The target is a winged helix-turn-helix transcriptional regulator from Blautia, or possibly one domain of it. The site is mostly helical, mixing basic and hydrophobic side chains, and takes in a short polar loop. The binder is a nanobody of 121 residues, numbered sequentially along the chain, as is the target. All structures and binding outcomes here are computed, and none is measured.

Target sequence: MLNRKDFLFMKILYKEKCTSYFISMTMREVAAEVGTSKSTVYRSFLKLLEKGLIKKGCLSEKAETYYLTEKGIKTIENGGYEEC

Starting nanobody: QVQLVESGGGLVQAGGSLRLSCAASGFTSKIVIVWWYRQAPGKEREWVAAILADSTVAWYADSVKGRFTISRDNAKNTVYLQMNSLKPEDTAVYYCNVDTFNPGDELLEYWGQGTQVTVSA

Modelled complex:
Amino acid sequence: MLNRKDFLFMKILYKEKCTSYFISMTMREVAAEVGTSKSTVYRSFLKLLEKGLIKKGCLSEKAETYYLTEKGIKTIENGGYEEC
Amino acid sequence: QVQLVESGGGLVQAGGSLRLSCAASGFTSKIVIVWWYRQAPGKEREWVAAILADSTVAWYADSVKGRFTISRDNAKNTVYLQMNSLKPEDTAVYYCNVDTFNPGDELLEYWGQGTQVTVSA
């Protein structure tokens, strides 16, 4: 089940064109962008990873990065929330 | 005190245009995303457009794509909705909505009072 935070974080990845292994963002960068904690982003990203909406990208200075999969892009293309 | 104030609504003939404004004030937390929603009589509130703060990246509902444009003026802390080629089906109360994270890492949403848009045939 995706919530408002999940869609927001995916929109941030989309805005930054994080749609490939090589163009990807760290959780710290996403957290800083929206003004929340890394742990809040982490809990959402666990769900997004499990659902195949994001994947791990290349390391950035030893930090994990993440990007939207094709499924993830399709999920946010209409821009609305998909509440369950 | 946090405030969102919509303005620019009114009565317009089909095919006409209106520009709505949403002025934000009193926020101490970063606004992350701004939405426009609308609610027609007897219908559920529906999203219309969204724009990320600090970005030109925007999303639109299929029903308004190509006719409506969301934009913002960072200097005025204001978001606009330019509505062109208006149809009677666009008649609704239009609401501004923003999301912020509070210090407790909860995503909070704030709503304006709404502005009426009426499109006559």
């Amino acid at each position: 089940m995706l919530n408002r935070k999940d869609f927001l974080f995916m929109k941030i990845l989309y805005k930054e064109k994080c749609t490939s292994y090589f163009i990807s963002m760290t959780m710290r960068e996403v957290a800083a962008e929206v003004g929340t904690s890394k742990s809040t982003v982490y809990r959402s990203f666990l769900k997004l990873l499990e659902k195949g909406l994001i994947k791990k990208g290349c390391l950035s200075e030893k930090a994990e990065t993440y990007y939207l999969t094709e499924k993830g892009i399709k999920t946010i293309e209409n821009g609305g929330y998909e509440e369950c | 005190q946090v405030q969102l104030v919509e303005s620019g609504g009114g009565l317009v003939q089909a095919g006409g245009s209106l520009r709505l404004s949403c002025a934000a004030s009193g926020f101490t937390s970063k606004i992350v995303i701004v939405w426009w929603y609308r609610q027609a009589p007897g219908k559920e509130r529906e999203w219309v457009a969204a724009i990320l703060a600090d970005s030109t990246v925007a999303w639109y509902a299929d029903s308004v794509k190509g006719r409506f444009t969301i934009s913002r003026d960072n200097a005025k802390n204001t978001v606009y909705l330019q509505m062109n080629s208006l149809k009677p089906e666009d008649t609704a109360v239009y609401y501004c909505n923003v999301d912020t994270f509070n210090p407790g890492d909860e995503l909070l949403e704030y709503w304006g009072q709404g502005t009426q848009v009426t499109v006559s045939a």

At the start, the binder's CDR1 lies against target Leu8, Lys11 and Val34, and its CDR2 covers the stretch from Lys11 to Lys15. CDR3 reaches target Arg4, the hydrophobic patch around Phe9, and the loop at Thr36 and Ser37. Every swap below is in the binder.

With Lys30Asn + Leu52Phe + Val57Trp + Phe101Arg, the binder is predicted to hold the target far less firmly, and no reliable pose emerges. The original Lys30 hydrogen-bonds to the backbone of target Glu33, while Phe101 rests on Lys5, Leu8, Phe9, Val34 and Thr36. Arginine is probably a poor fit for that largely hydrophobic patch, though the two bulkier CDR2 residues could also be responsible.

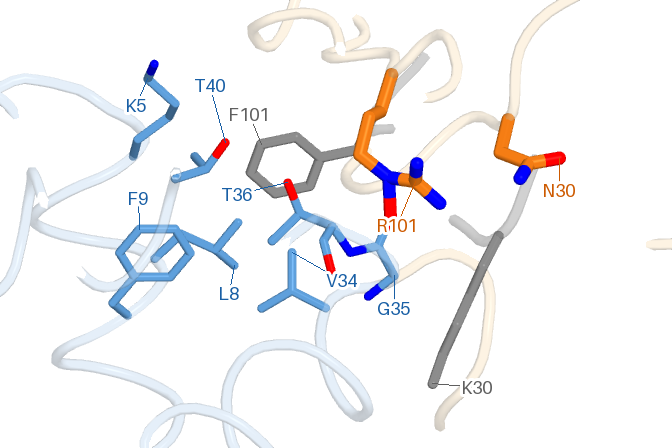
Phe101Arg and Lys30Asn near target Leu8, Phe9, Val34 and Thr36, with old side chains gray, new ones orange and target residues blue. Throughout, dashed lines are the polar contacts of just the one model drawn; the description keeps to bonds found in a majority of the models.

The Lys30Arg + Asp105Gln variant's predicted affinity falls sharply, with no dependable placement on the target. Asp105 in CDR3 hydrogen-bonds to target Thr36 and Ser37, and the longer glutamine may overshoot them. Arginine keeps the charge at position 30, but may not keep the bond to Glu33.

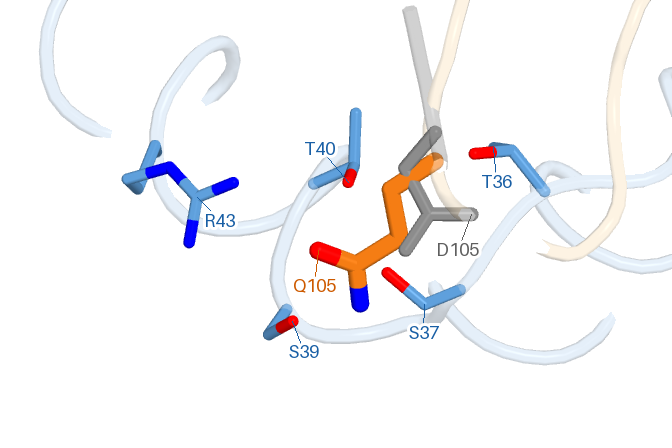
Asp105Gln, laid onto the earlier pose, beside target Thr36, Ser37 and Thr40.

The binder with Ser29Arg + Asp105Asn is predicted to outbind the starting design, and becomes the best design so far. Asn105 retains the hydrogen bonds to target Thr36 and the Ser37 backbone, giving up the one to the Ser37 side chain. In CDR1, Ser29 has no lasting contact, and Arg29 only grazes target Gly35. Binder Asp99 also settles against Arg4. This loop evidently accepts a neutral partner of aspartate's size, although either swap could supply the gain.

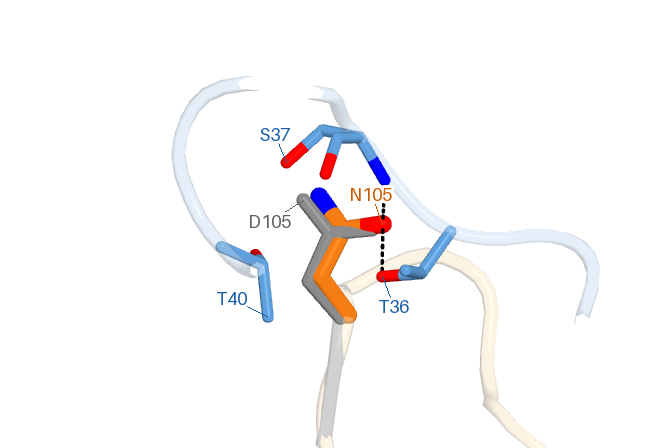
Asp105Asn beside target Thr36, Ser37 and Thr40.

Leu52Gln + Asn105Gly sends predicted binding steeply downward and leaves the pose uncertain. Leu52 in CDR2 lies against target Ile12 and the hydrocarbon stems of Lys11 and Lys15, a surface likely to suit glutamine less well. Glycine, meanwhile, has no side chain to offer Thr36.

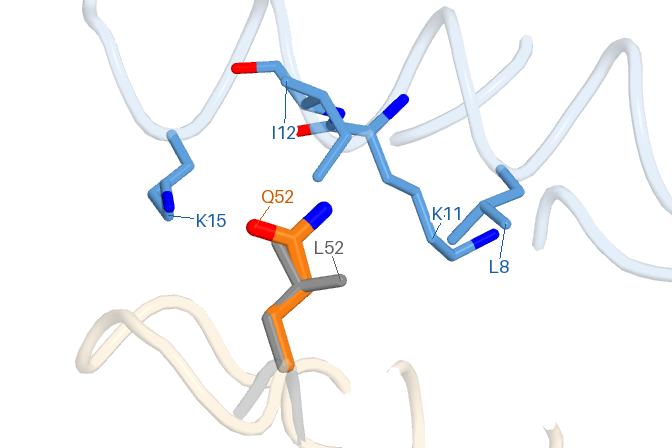
Leu52Gln, laid onto the earlier pose, among target Leu8, Lys11, Ile12 and Lys15.

With Val32Leu + Glu109Asp, the modelled binder holds the target less firmly. Leu32 in CDR1 touches target Leu8 and Val34 as valine does, but binder Ile33 loses Leu8 and Leu52 loses Ile12. In CDR3, Asp109 still touches target Arg4 without forming glutamate's salt bridge. The shorter acid no longer sits close to the like-charged target Glu82, but the lost bridge may matter more.

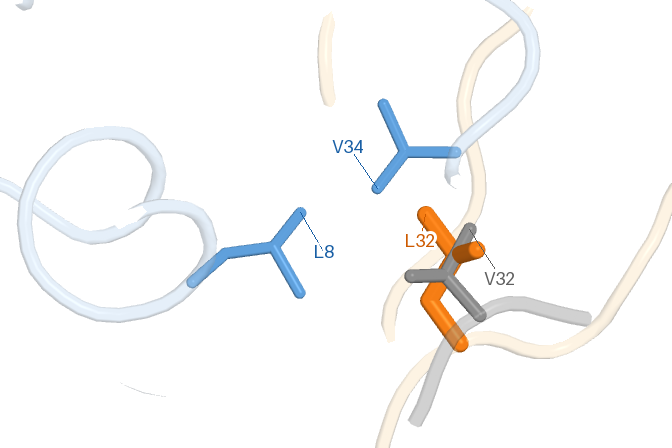
Val32Leu beside target Leu8 and Val34.

The computed affinity of the Asp54Glu + Leu107Pro variant drops greatly, and it finds no convincing pose. Asp54 in CDR2 has no persistent contact, whereas Leu107 in CDR3 lies across target Arg4, Lys5 and Leu8. Proline offers less reach and constrains the backbone, making it the likelier cause.

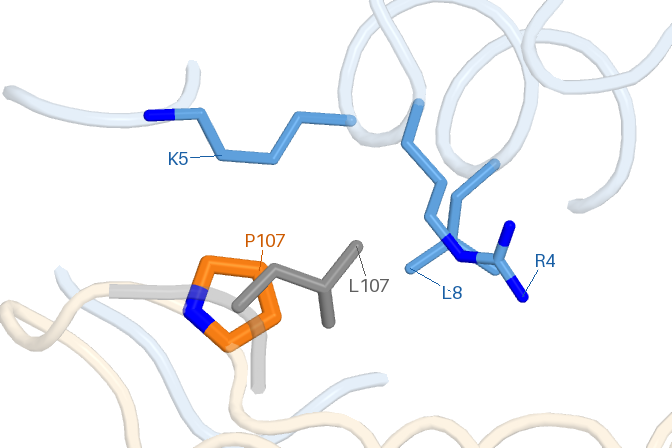
Leu107Pro, laid onto the earlier pose, next to target Arg4, Lys5 and Leu8.

The binder with Val32Leu + Asn105Asp is expected to underperform the best design so far. Aspartate regains the hydrogen bond to the target's Ser37 side chain, so an added bond does not guarantee an improvement. Leu32 again meets Leu8 and Val34, and again the Ile33 contact with Leu8 and the Leu52 contact with Ile12 disappear. The repetition suggests that leucine nudges its neighbours.

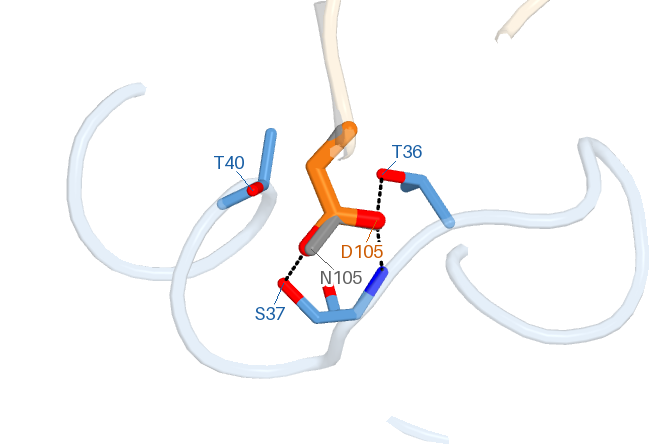
Asn105Asp next to target Thr36, Ser37 and Thr40.

Ile33Glu + Asp54Ser leaves predicted binding about where it was. Binder Glu33 gives up isoleucine's contact with target Leu8 but forms a salt bridge with Lys11. Ser54 gains hydrogen bonds to target Lys15 and to the target's own Glu33. These polar gains may merely repay the cost of shedding water and losing hydrophobic contact. Neither swap is kept.

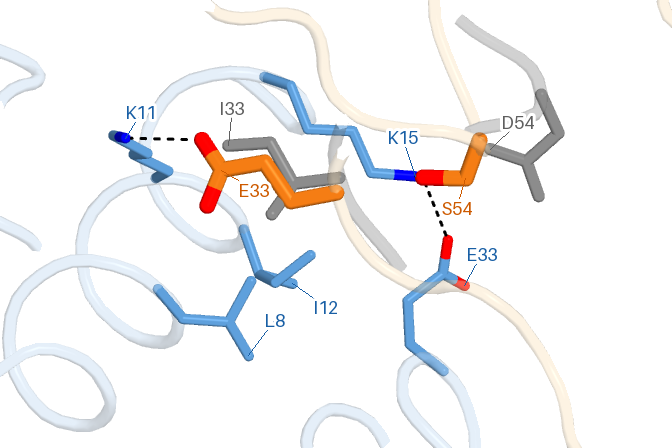
Ile33Glu and Asp54Ser with target Leu8, Lys11, Lys15 and Glu33.

With Ser55His + Val57Leu + Trp59Phe + Asn105Val, the predicted hold is far weaker and the binder's position unresolved. In CDR2, Ser55 and Val57 sit against target Lys15, while Trp59 touches Lys11, Tyr14 and Ile76 and hydrogen-bonds to the Ile76 backbone. Phenylalanine lacks tryptophan's ring NH, and valine lacks asparagine's amide, so polar anchors may be lost on both sides of the site.

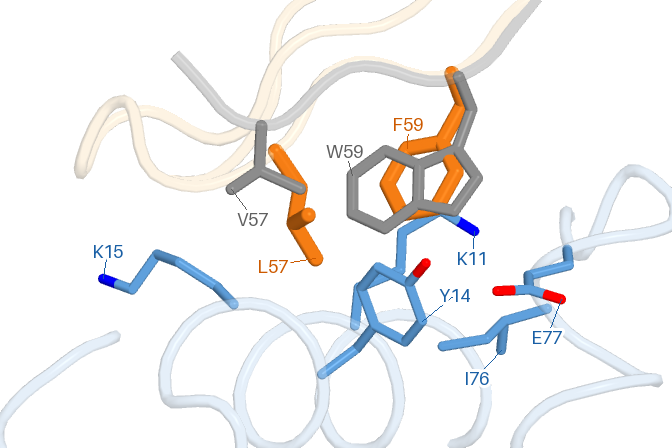
Trp59Phe and Val57Leu, laid onto the earlier pose, near target Lys11, Tyr14, Lys15 and Ile76.

The Val57Leu + Glu109Asp variant's predicted affinity decreases. Leu57 keeps valine's contacts with target Tyr14 and Lys15, but binder Trp59 shifts toward Phe7, losing Tyr14 and its bond to Ile76. Asp109 only brushes Arg4. Both designs with this shorter acid lose the salt bridge, which suggests that glutamate's reach is needed.

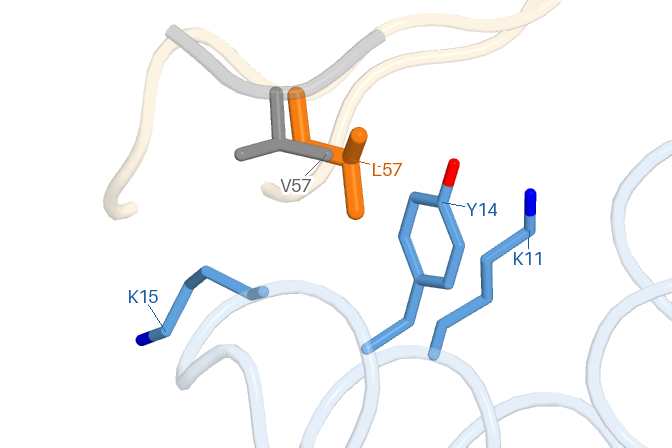
Val57Leu beside target Lys11, Tyr14 and Lys15.

The binder with Lys30Arg + Val32Leu + Asp54Gly + Asn105Asp is predicted to fall far short of the best design so far, with no trustworthy pose. The swaps at 32 and 105 did less damage on their own as a pair, which points to the other two. Arginine may disturb Lys30's bond to the target backbone, or glycine may loosen CDR2.

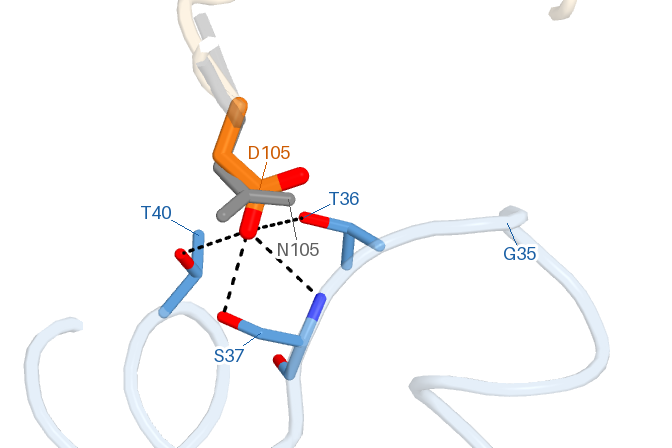
Asn105Asp near target Gly35, Thr36, Ser37 and Thr40.

Val32Leu + Ile33Met + Val57Leu + Leu108Val moves predicted binding upward, and all four swaps are carried forward. Leu32 stays on target Leu8 and Val34, and Leu57 on Tyr14 and Lys15. Met33 keeps Lys11 but not Leu8, binder Trp59 loses Tyr14, and position 108 in CDR3 stays clear of the target. The contacts do not explain the gain. Both leucines appeared in poorer designs, so context seems to matter, and flexible methionine may accommodate Leu32 better than branched isoleucine does.

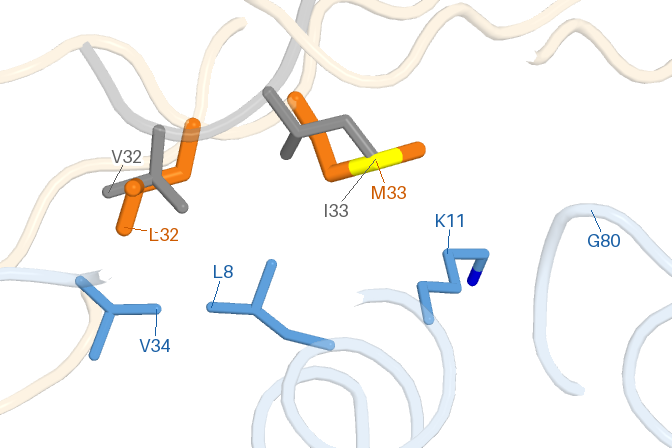
Val32Leu and Ile33Met with target Leu8, Lys11 and Val34.

With Ser55Thr + Leu107Gln, the binder is expected to hold the target much less firmly, and its pose cannot be pinned down. Threonine adds a methyl group where Ser55 meets target Lys15. Glutamine puts a polar amide where Leu107 covers Leu8 and the stems of Arg4 and Lys5. Together with the proline result, this suggests that position 107 needs leucine's hydrophobic reach.

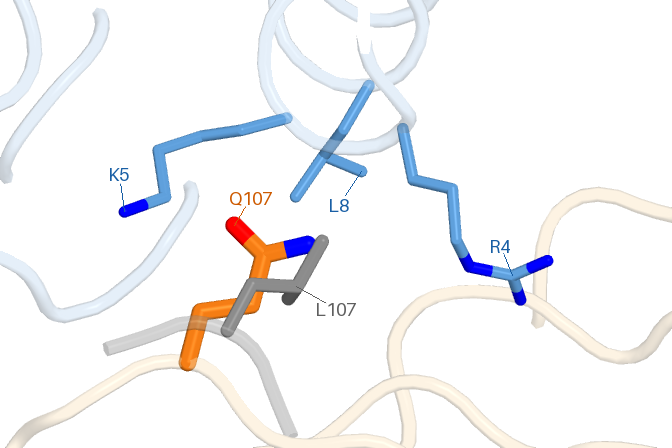
Leu107Gln beside target Arg4, Lys5 and Leu8.

The Asp99Ile + Thr100Val variant's predicted affinity increases, making it the best design so far. In CDR3, Ile99 abandons aspartate's salt bridge to target Arg4 and only skims Arg4 and Leu8, while position 100 has no stable contact before or after. Elsewhere, binder Leu107 loses Leu8, but Trp35 gains a hydrogen bond to target Glu82, and framework Trp47 meets Glu82 and Glu83. Removing an acid may let this acidic end of the target approach, though the two swaps are not separated.

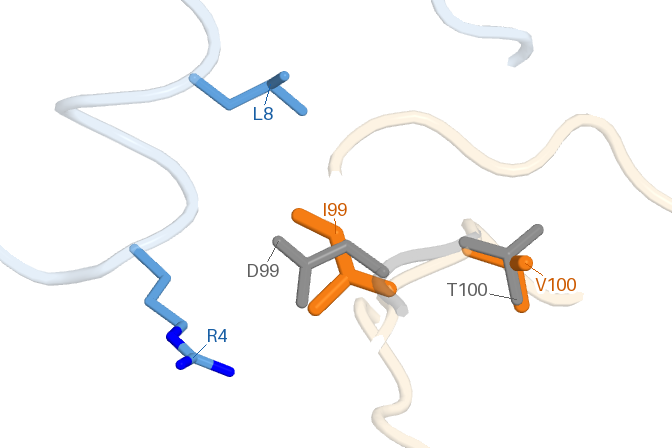
Asp99Ile and Thr100Val near target Arg4 and Leu8.

The binder with Leu32Ala + Asn105Leu is predicted to trail the best design so far by a wide margin, without a credible pose. Alanine probably leaves a gap over target Leu8 and Val34, and a leucine side chain cannot hydrogen-bond to Thr36 or Ser37. Either loss could be enough.

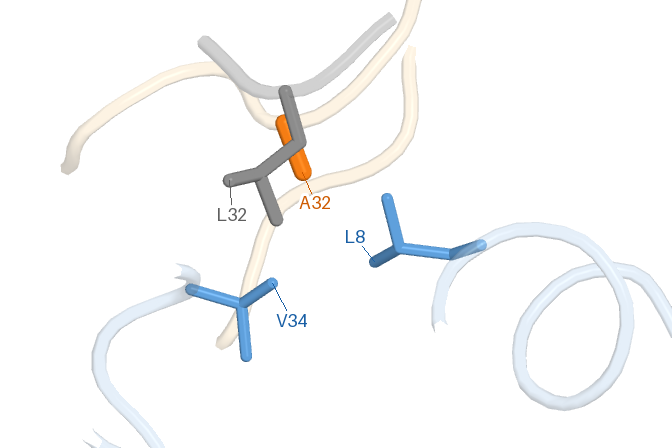
Leu32Ala next to target Leu8 and Val34.

Leu52Ile + Leu57Tyr takes predicted binding a long way down, although the local contacts look sound. Ile52 still touches target Lys11 and Lys15, and Tyr57 keeps Tyr14 and Lys15 while adding a hydrogen bond to Lys17. Farther away, binder Trp35 loses its bond to Glu82, and Trp47 leaves Glu82 and Glu83 for Gly79. The reshaped CDR2 may tilt the binder at the expense of those contacts.

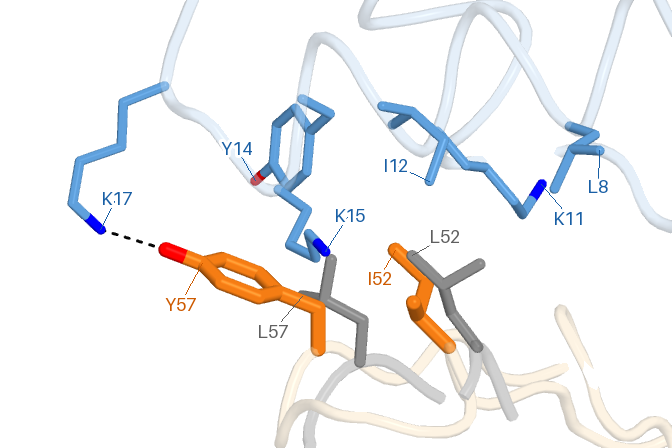
Leu52Ile and Leu57Tyr with target Lys11, Tyr14, Lys15 and Lys17.

With Leu32Trp + Asp54Leu, the modelled hold is far weaker and no clear pose is found. Tryptophan may be too large for the space Leu32 fills against target Leu8 and Val34. Leucine at 54 also removes a charge from a residue that only just reaches Lys15, and may remain exposed to water.

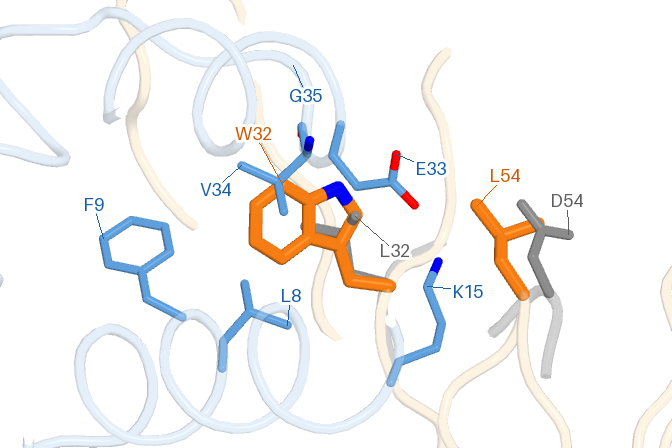
Leu32Trp and Asp54Leu, laid onto the earlier pose, near target Leu8, Lys15, Glu33 and Val34.

The best design overall carries Ser29Arg + Val32Leu + Ile33Met + Val57Leu + Asp99Ile + Thr100Val + Asp105Asn + Leu108Val. It is predicted to bind far better than the start, and its interface is modelled with confidence.

Final nanobody: QVQLVESGGGLVQAGGSLRLSCAASGFTRKILMVWWYRQAPGKEREWVAAILADSTLAWYADSVKGRFTISRDNAKNTVYLQMNSLKPEDTAVYYCNVIVFNPGNELVEYWGQGTQVTVSA

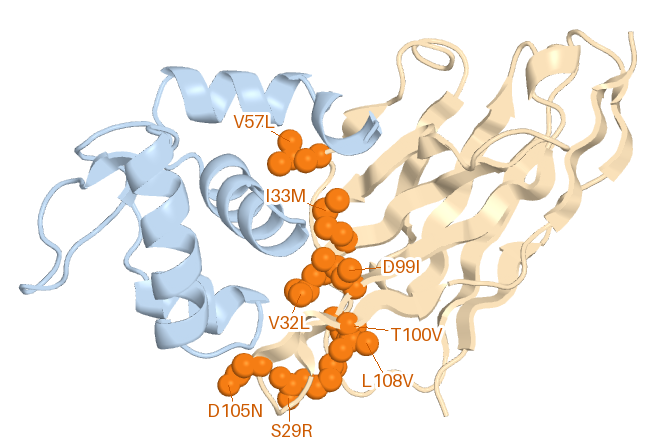
The whole final complex, with the target pale blue, the binder pale orange and side chains that differ from the start as orange spheres.

The predictions favor hydrophobic side chains of well-matched size along the target's first helix and around Val34. That means binder Phe101 over Phe9, Leu32 on Leu8 and Val34, and Met33, Leu52, Leu57 and Leu107 against Tyr14 and the stems of the basic residues. Trp59 anchors one edge at Ile76, while Trp35 and Trp47 meet the acidic end at Glu82 and Glu83.

The favored polar contacts depend on geometry: Lys30 at the target's Glu33 backbone, a short polar side chain such as Asn105 at Thr36 and Ser37, and Glu109 long enough to reach Arg4. Binder Tyr37 and Asn97 also hydrogen-bond to Arg4, and a second acid at 99 is unnecessary.

Since every design changes several residues, the cautions are inferences. The predictions weigh against shortening Glu109, replacing Lys30, putting polar groups at 52, 101 or 107, placing very small or very large residues at 32, adding aromatic bulk at 57, and making 105 longer or nonpolar. A new hydrogen bond appears worthwhile only if the rest of the interface stays seated.